# A nanobody against a bacterial M23 family metallopeptidase

Target, an M23 family metallopeptidase: MQGKVVTAFRAPDNGKPNDGIDIEVPAGTSVKAAEGGTVIYAGGGLAEFGNTVLIRHDNGLVTVYGHADALKVERNQRVNKGDVIATAGKSGKTSTPKVHFEVRKNSVPVDPSKYLQ

Starting nanobody: QVQLQESGGGLVAAGGSLRLSCAASGNTFGIDVMGWYRQAPGKERELVASITRSGRTNYADSVKGRFTISRDNAKNTVYLAMASLKPEDTAVYYCAAVDLTGGEFDDPRFVPYRYWGQGTQVTVSS

The two are predicted to dock like this:
Amino acid sequence: MQGKVVTAFRAPDNGKPNDGIDIEVPAGTSVKAAEGGTVIYAGGGLAEFGNTVLIRHDNGLVTVYGHADALKVERNQRVNKGDVIATAGKSGKTSTPKVHFEVRKNSVPVDPSKYLQ
Amino acid sequence: QVQLQESGGGLVAAGGSLRLSCAASGNTFGIDVMGWYRQAPGKERELVASITRSGRTNYADSVKGRFTISRDNAKNTVYLAMASLKPEDTAVYYCAAVDLTGGEFDDPRFVPYRYWGQGTQVTVSS
Repeated sequence: MQGKVVTAFRAPDNGKPNDGIDIEVPAGTSVKAAEGGTVIYAGGGLAEFGNTVLIRHDNGLVTVYGHADALKVERNQRVNKGDVIATAGKSGKTSTPKVHFEVRKNSVPVDPSKYLQ
Repeated sequence: QVQLQESGGGLVAAGGSLRLSCAASGNTFGIDVMGWYRQAPGKERELVASITRSGRTNYADSVKGRFTISRDNAKNTVYLAMASLKPEDTAVYYCAAVDLTGGEFDDPRFVPYRYWGQGTQVTVSS
């Protein structure tokens, strides 16, 4: 994944720790699945993060990809590592184009750095 | 935009009971799943119980039959009634919630909780 991390895991973000990391990228940049899995959510129902993809993986892991401009996947779609799942944008509550990226284990946020290559 | 405040923690003897409360304030209209998590020193934060807006519950195996989660949707408050407490229940207890529309998150492993409380200490002495 190319881009500058502009907000680190657990760094203060609007008065609370960041549950993931924010990566500044040009709008329209391809957002790729970090690991293979099944899409469990693709939509705009999270007001803060706008257009968002959630992918479940093995061992209770979920990856979250927020602030997208366009979503390229649907709920229940299977994806492989590196598949394009969205394009980066400014949806939700951000003033600059970026990707909000989370990793969760059994719904609890964990440090995403172990899942980026 | 949503703040969660836990209360009701404290020191209790083994076999005792406590009732935790978590009140949500702010823009609470969309809150669906709420849950209780706990973290003991040196351990990962783990699910205790969760409840959907419609009232469907999930419990960790270690607390089944002893703990009861409930919620009052009008007050935007979730409760955890804890009975038959054991020293192993000693932890900081965190409230969690998500305001997701259009999702179905019945499986507690895959809930994208957006809001976490600061936690309340529960200490069970022998």

Both chains are numbered sequentially, without an antibody numbering scheme. The nanobody's CDR3 lies across target Ile40, Tyr41, Leu46 and Leu54, and its backbone hydrogen-bonds to target Ser107. Framework residues rest on target Val108 and Pro109.

All complexes are modeled, and all binding outcomes are predictions rather than measurements. Each round mutates the reference, the best design so far.

## L100R+T101N+Y113H

Binder Leu100 packs on target Tyr41, Gly45 and Leu46, and Thr101 grazes the first two. Binder Tyr113 rests on target Ser107, its backbone bonded to Arg104. Following these mutations, predicted binding is sharply reduced. Asn101 bonds to target Gly45, but Arg100 makes little contact and the pose shifts, probably at the expense of Ser107, which loses two hydrogen bonds to CDR3.

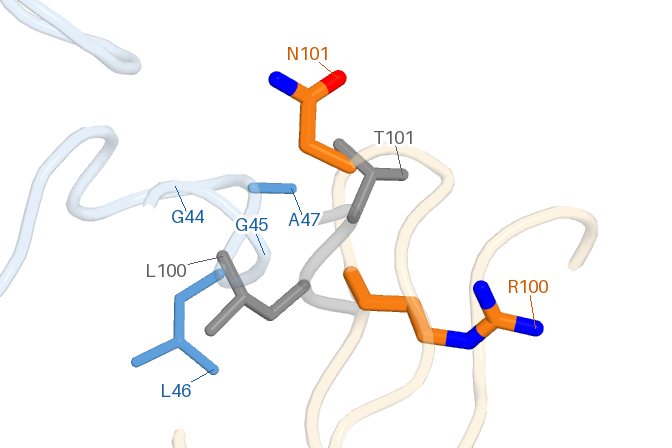
L100R+T101N by target Gly45, Leu46 and Ala47, with old side chains gray (overlaid on the new pose), new ones orange and target residues blue. These views use one predicted model apiece and draw its polar contacts as dashes; the discussion ignores those that don't recur across predictions.

## L100D+Y113F+R114Q

Binder Leu100 and Tyr113 change along with Arg114, which forms salt bridges to target Asp19, Glu48 and Glu102 but lies near the positive Lys16 and Arg104. Compared with the reference, this binder shows a loss of predicted affinity. The salt bridges go, and Asp100 packs only on target Leu46. The pose shifts and three bonds to target Ser107 break, a plausible cause.

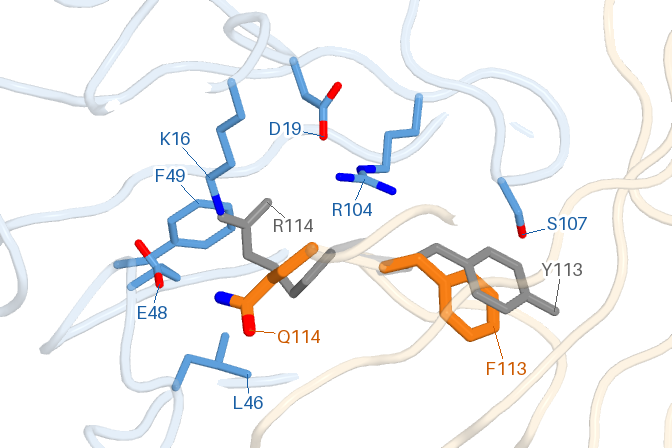
R114Q+Y113F near target Lys16, Asp19, Glu48 and Arg104.

## L100Q+Y113D

Binder Leu100, on target Tyr41 and Leu46, and Tyr113, on target Ser107, both become strongly polar. This binder is predicted to engage the target far less tightly than the reference. No reliable pose emerges, perhaps because both side chains lose nonpolar surface.

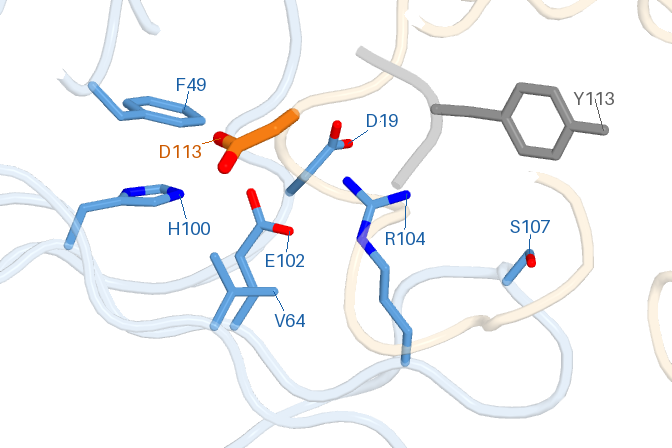
Y113D, overlaid on the reference pose, near target Asp19, Glu102, Arg104 and Ser107.

## L100A+R114P

Binder Leu100 is shortened, and Arg114, with its mix of attractive and repulsive neighbors, becomes proline. What follows for predicted binding is enhancement, and this becomes the reference. Ala100 only brushes the target, while Pro114 packs on target Glu48 and Phe49, and binder Tyr115 also reaches Glu48. The salt bridges appear dispensable; relief of repulsion or a stiffer loop may compensate.

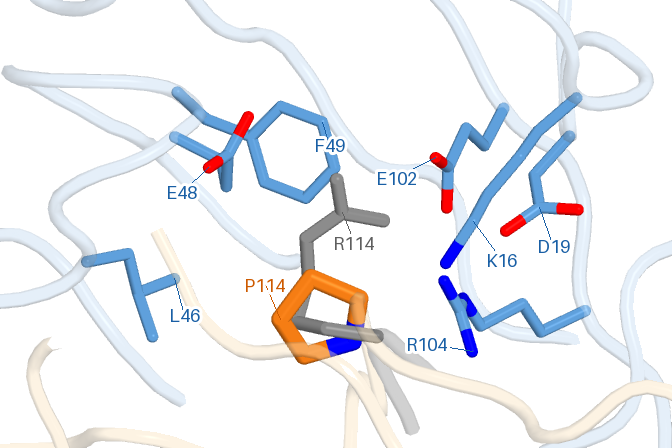
R114P among target Lys16, Asp19, Glu48, Phe49 and Arg104.

## T101Q+F110W

Binder Thr101 grazes target Gly45. Binder Phe110 packs on target Ile40, Arg56 and Val62, its backbone bonded to Ser107. Introduced together, the mutations are a setback for predicted binding. Gln101 adds no contact, and Trp110 keeps the packing but loses the bond, suggesting that the larger ring displaces the backbone.

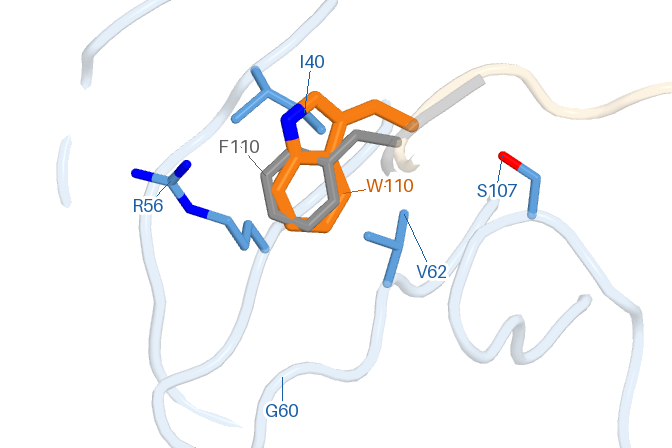
F110W beside target Ile40, Arg56, Val62 and Ser107.

## F29S+V98L+F105W

Binder Phe29, in CDR1, has no stable target contact. Binder Val98 grazes target Leu46, and Phe105 packs on target Tyr41 and Leu46. Following these mutations, predicted binding is enhanced, and all three carry forward. Trp105 extends to target Leu54, and binder Pro112 now meets target Arg104. Broader hydrophobic coverage is the likeliest explanation, though no mutation is tested alone.

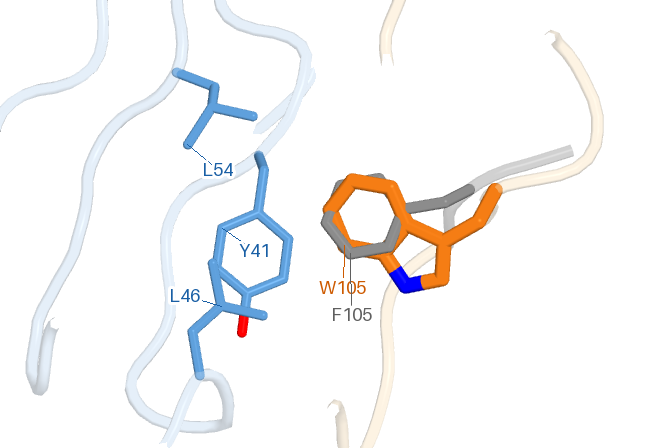
F105W against target Tyr41, Leu46 and Leu54.

## F110D+P112D

Binder Phe110 covers target Ile40, Arg56 and Val62, and binder Pro112 packs on target Leu54 and Arg104. Against the reference, the variant shows a large loss of predicted affinity. Its placement is uncertain. Despite the nearby arginines, carboxylates probably pay heavily for shedding water on this surface.

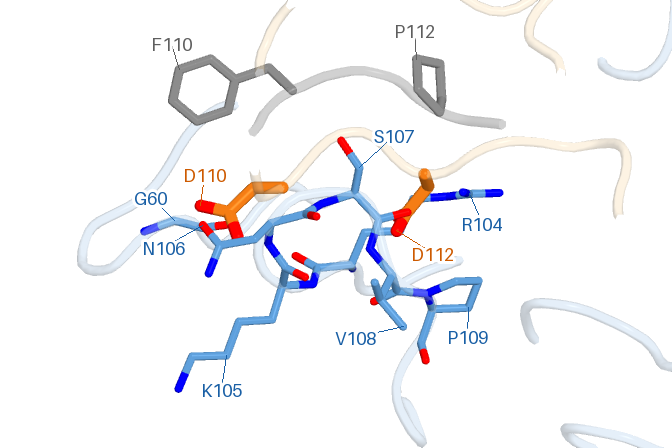
F110D+P112D, overlaid on the reference pose, near target Gly60, Arg104 and Ser107.

## G102A+P112D+Y113I

Binder Gly102 brushes target Tyr41, Pro112 sits on target Leu54 and Arg104, and Tyr113 rests on target Ser107. The variant is expected to bind far less tightly than the reference and has no dependable pose. Asp112, shared with the previous round, is a suspect, but Tyr113 is also lost.

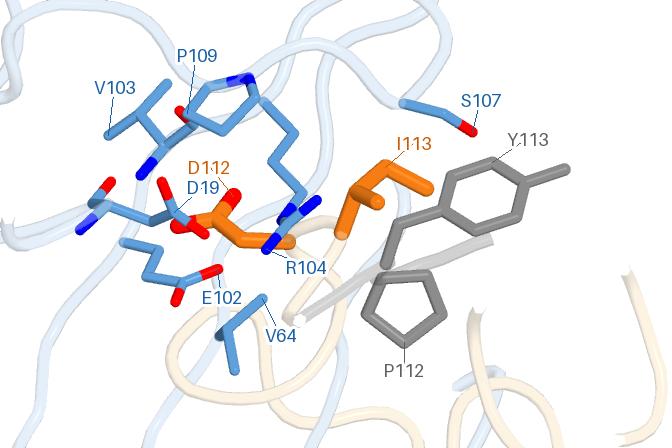
P112D+Y113I, overlaid on the reference pose, near target Glu102, Arg104 and Ser107.

## D99G+G103I

Binder Asp99 lightly touches target Gly45 through Ala47, and binder Gly103 grazes target Tyr41. What follows for predicted binding is essentially no net effect, so the reference stays. Ile103 packs on target Tyr41 and Arg75, while Gly99 loses contact. The new packing may be offset by the loss of binder Thr101's bond to target Gly45 and binder Glu104's salt bridge to target Arg75.

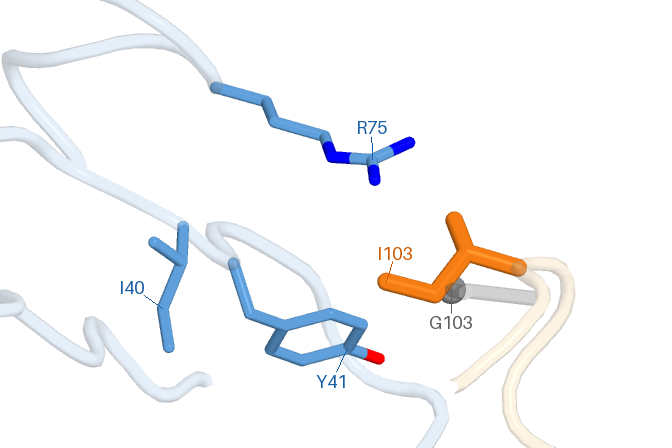
G103I beside target Ile40, Tyr41 and Arg75.

## D99W+P114N

Binder Asp99 only skims the target's Gly45–Ala47 loop. Binder Pro114 packs on target Glu48 and Phe49, its backbone bonded to Lys16. Together, the mutations are a predicted improvement and enter the reference. Trp99 packs on target Ala47 and pairs with its backbone, which Asn114 also hydrogen-bonds. Binder Tyr115 packs there too, so a firmer hold on this loop probably explains the gain.

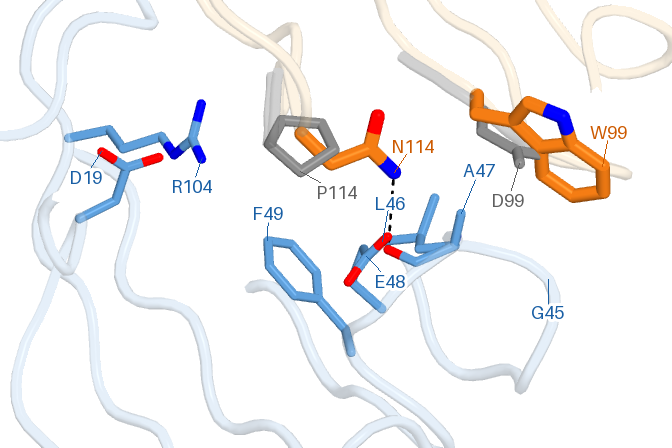
D99W+P114N around target Leu46, Ala47, Glu48 and Phe49.

## L98V+F110K

Binder Leu98 grazes target Leu46, and binder Phe110 fills the patch formed by target Ile40, Arg56, Gly60 and Val62. Following the mutations, predicted binding is greatly reduced, with no trustworthy pose. Val98 was tolerated earlier, which points to Lys110, a positive charge on a nonpolar patch beside target Arg56.

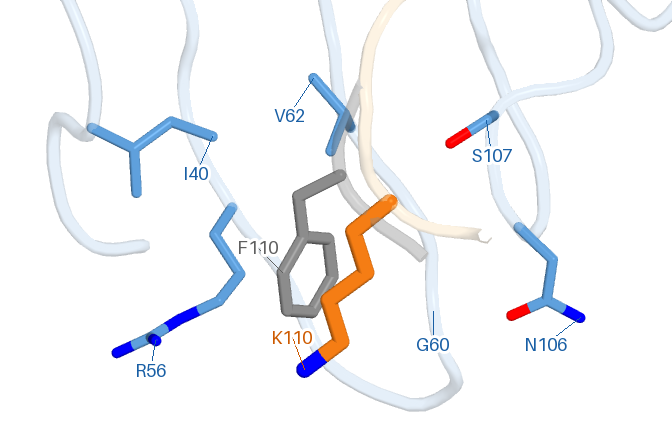
F110K, overlaid on the reference pose, near target Ile40, Arg56 and Val62.

## E104D+F110M

Binder Glu104 forms a salt bridge with target Arg75, and binder Phe110 occupies the target's Ile40 patch. Compared with the reference, predicted affinity is about unchanged, and neither mutation is kept. Asp104 preserves the bridge. Met110 retains most of the packing and the bond to target Ser107, suggesting that a hydrophobic side chain that fits need not be aromatic.

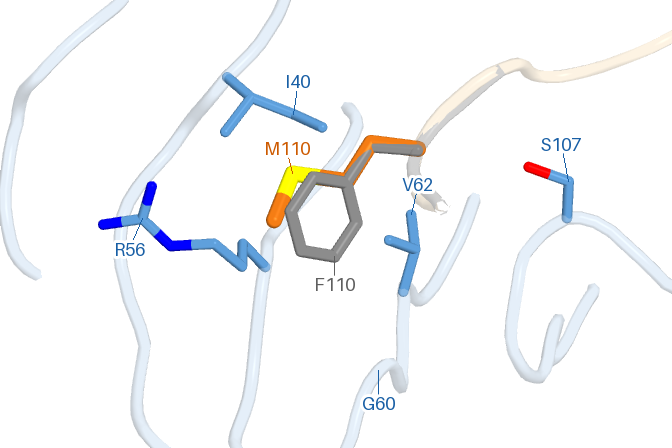
F110M beside target Ile40, Arg56, Val62 and Ser107.

## E104Y+R109P

Binder Glu104 pairs with target Arg75. Binder Arg109 packs on target Asn106 and makes two backbone hydrogen bonds to Ser107. The variant is predicted to engage the target much less tightly than the reference. Tyr104 loses contact, and Pro109, lacking an amide hydrogen, keeps only one bond. Binder Trp99's bond to target Ala47 also goes, so the disturbance seems to spread along CDR3.

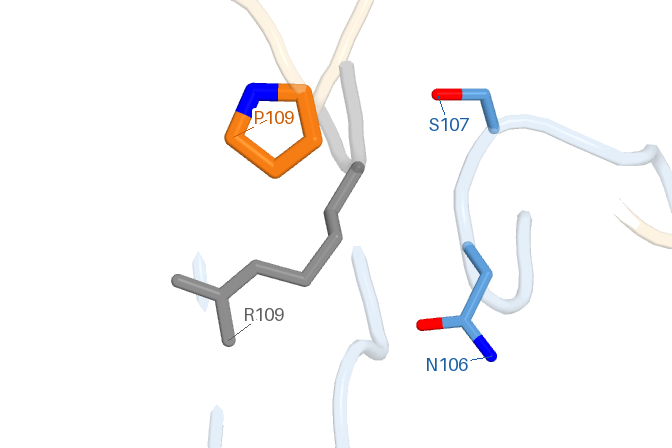
R109P next to target Asn106 and Ser107.

## P108K+Y113F+Y115W

Binder Pro108 and Tyr113 both contact target Ser107, while binder Tyr115 packs on target Ala47 and Glu48 and hydrogen-bonds the latter. What follows for predicted binding is severe impairment, and the model cannot place the binder with confidence. Losing the proline's rigidity or either tyrosine hydroxyl could be responsible.

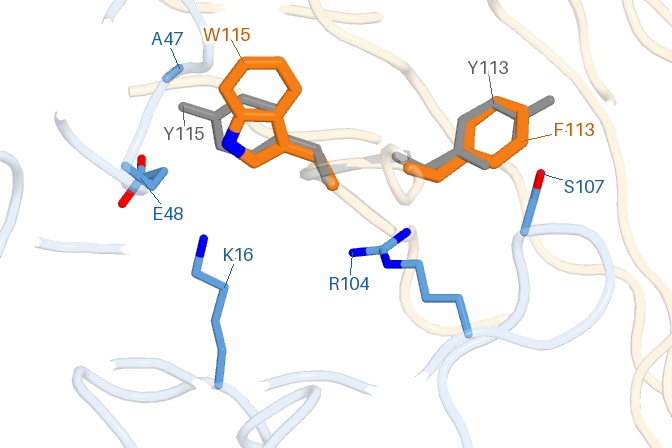
Y113F+Y115W, overlaid on the reference pose, near target Ala47, Glu48, Arg104 and Ser107.

## A100D+V111I

Binder Ala100 brushes target Gly45 and Leu46, and binder Val111's backbone bonds to target Ser107. Introduced together, the mutations are a major predicted setback. Ile111 keeps the bond, but binder Trp105 leaves target Leu46 and binder Tyr115 leaves target Ala47. A charge beside Leu46 may be unwelcome, though the contacts do not fully explain so large a loss.

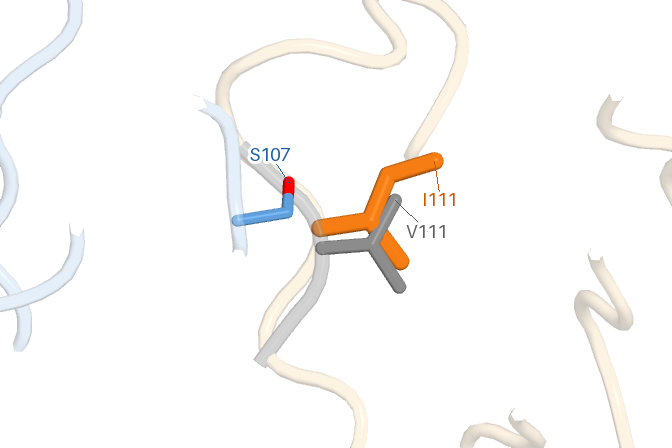
V111I next to target Ser107.

## The best design and what the target favors

The best design carries F29S+V98L+D99W+L100A+F105W+R114N and is predicted to bind far better than the start, with a confidently modeled interface.

Its sequence: QVQLQESGGGLVAAGGSLRLSCAASGNTSGIDVMGWYRQAPGKERELVASITRSGRTNYADSVKGRFTISRDNAKNTVYLAMASLKPEDTAVYYCAALWATGGEWDDPRFVPYNYWGQGTQVTVSS

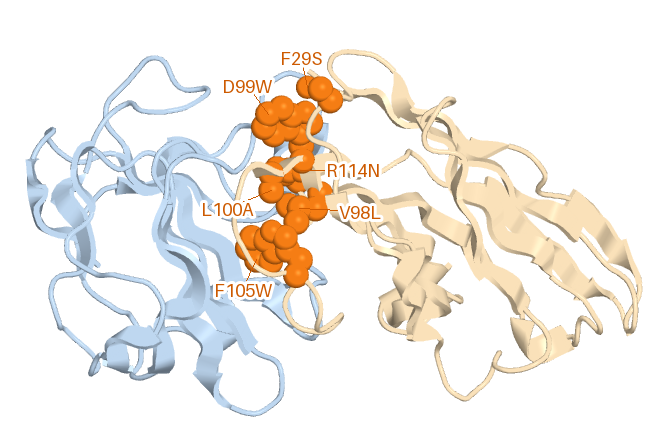
The final complex, with the target pale blue, the binder pale orange and side chains that differ from the start as orange spheres.

The predictions favor a CDR3 whose backbone at 108–111 stays hydrogen-bonded to target Ser107, with framework Tyr37, Arg45 and Trp116 resting on target Val108 and Pro109. Binder position 110 suits phenylalanine or methionine against target Ile40, Arg56 and Val62. Binder Trp105 and Pro112 cover the hydrophobic surface around target Leu46 and Leu54. Binder Trp99, Asn114 and Tyr115 hold target Ala47, with a small alanine at 100 and an acid at 104 facing target Arg75.

The predictions disfavor charge at binder positions 100, 110 and 112, tryptophan at 110, proline at 109 and any tested replacement of Tyr113. Every round combines mutations, so each of these preferences remains an inference.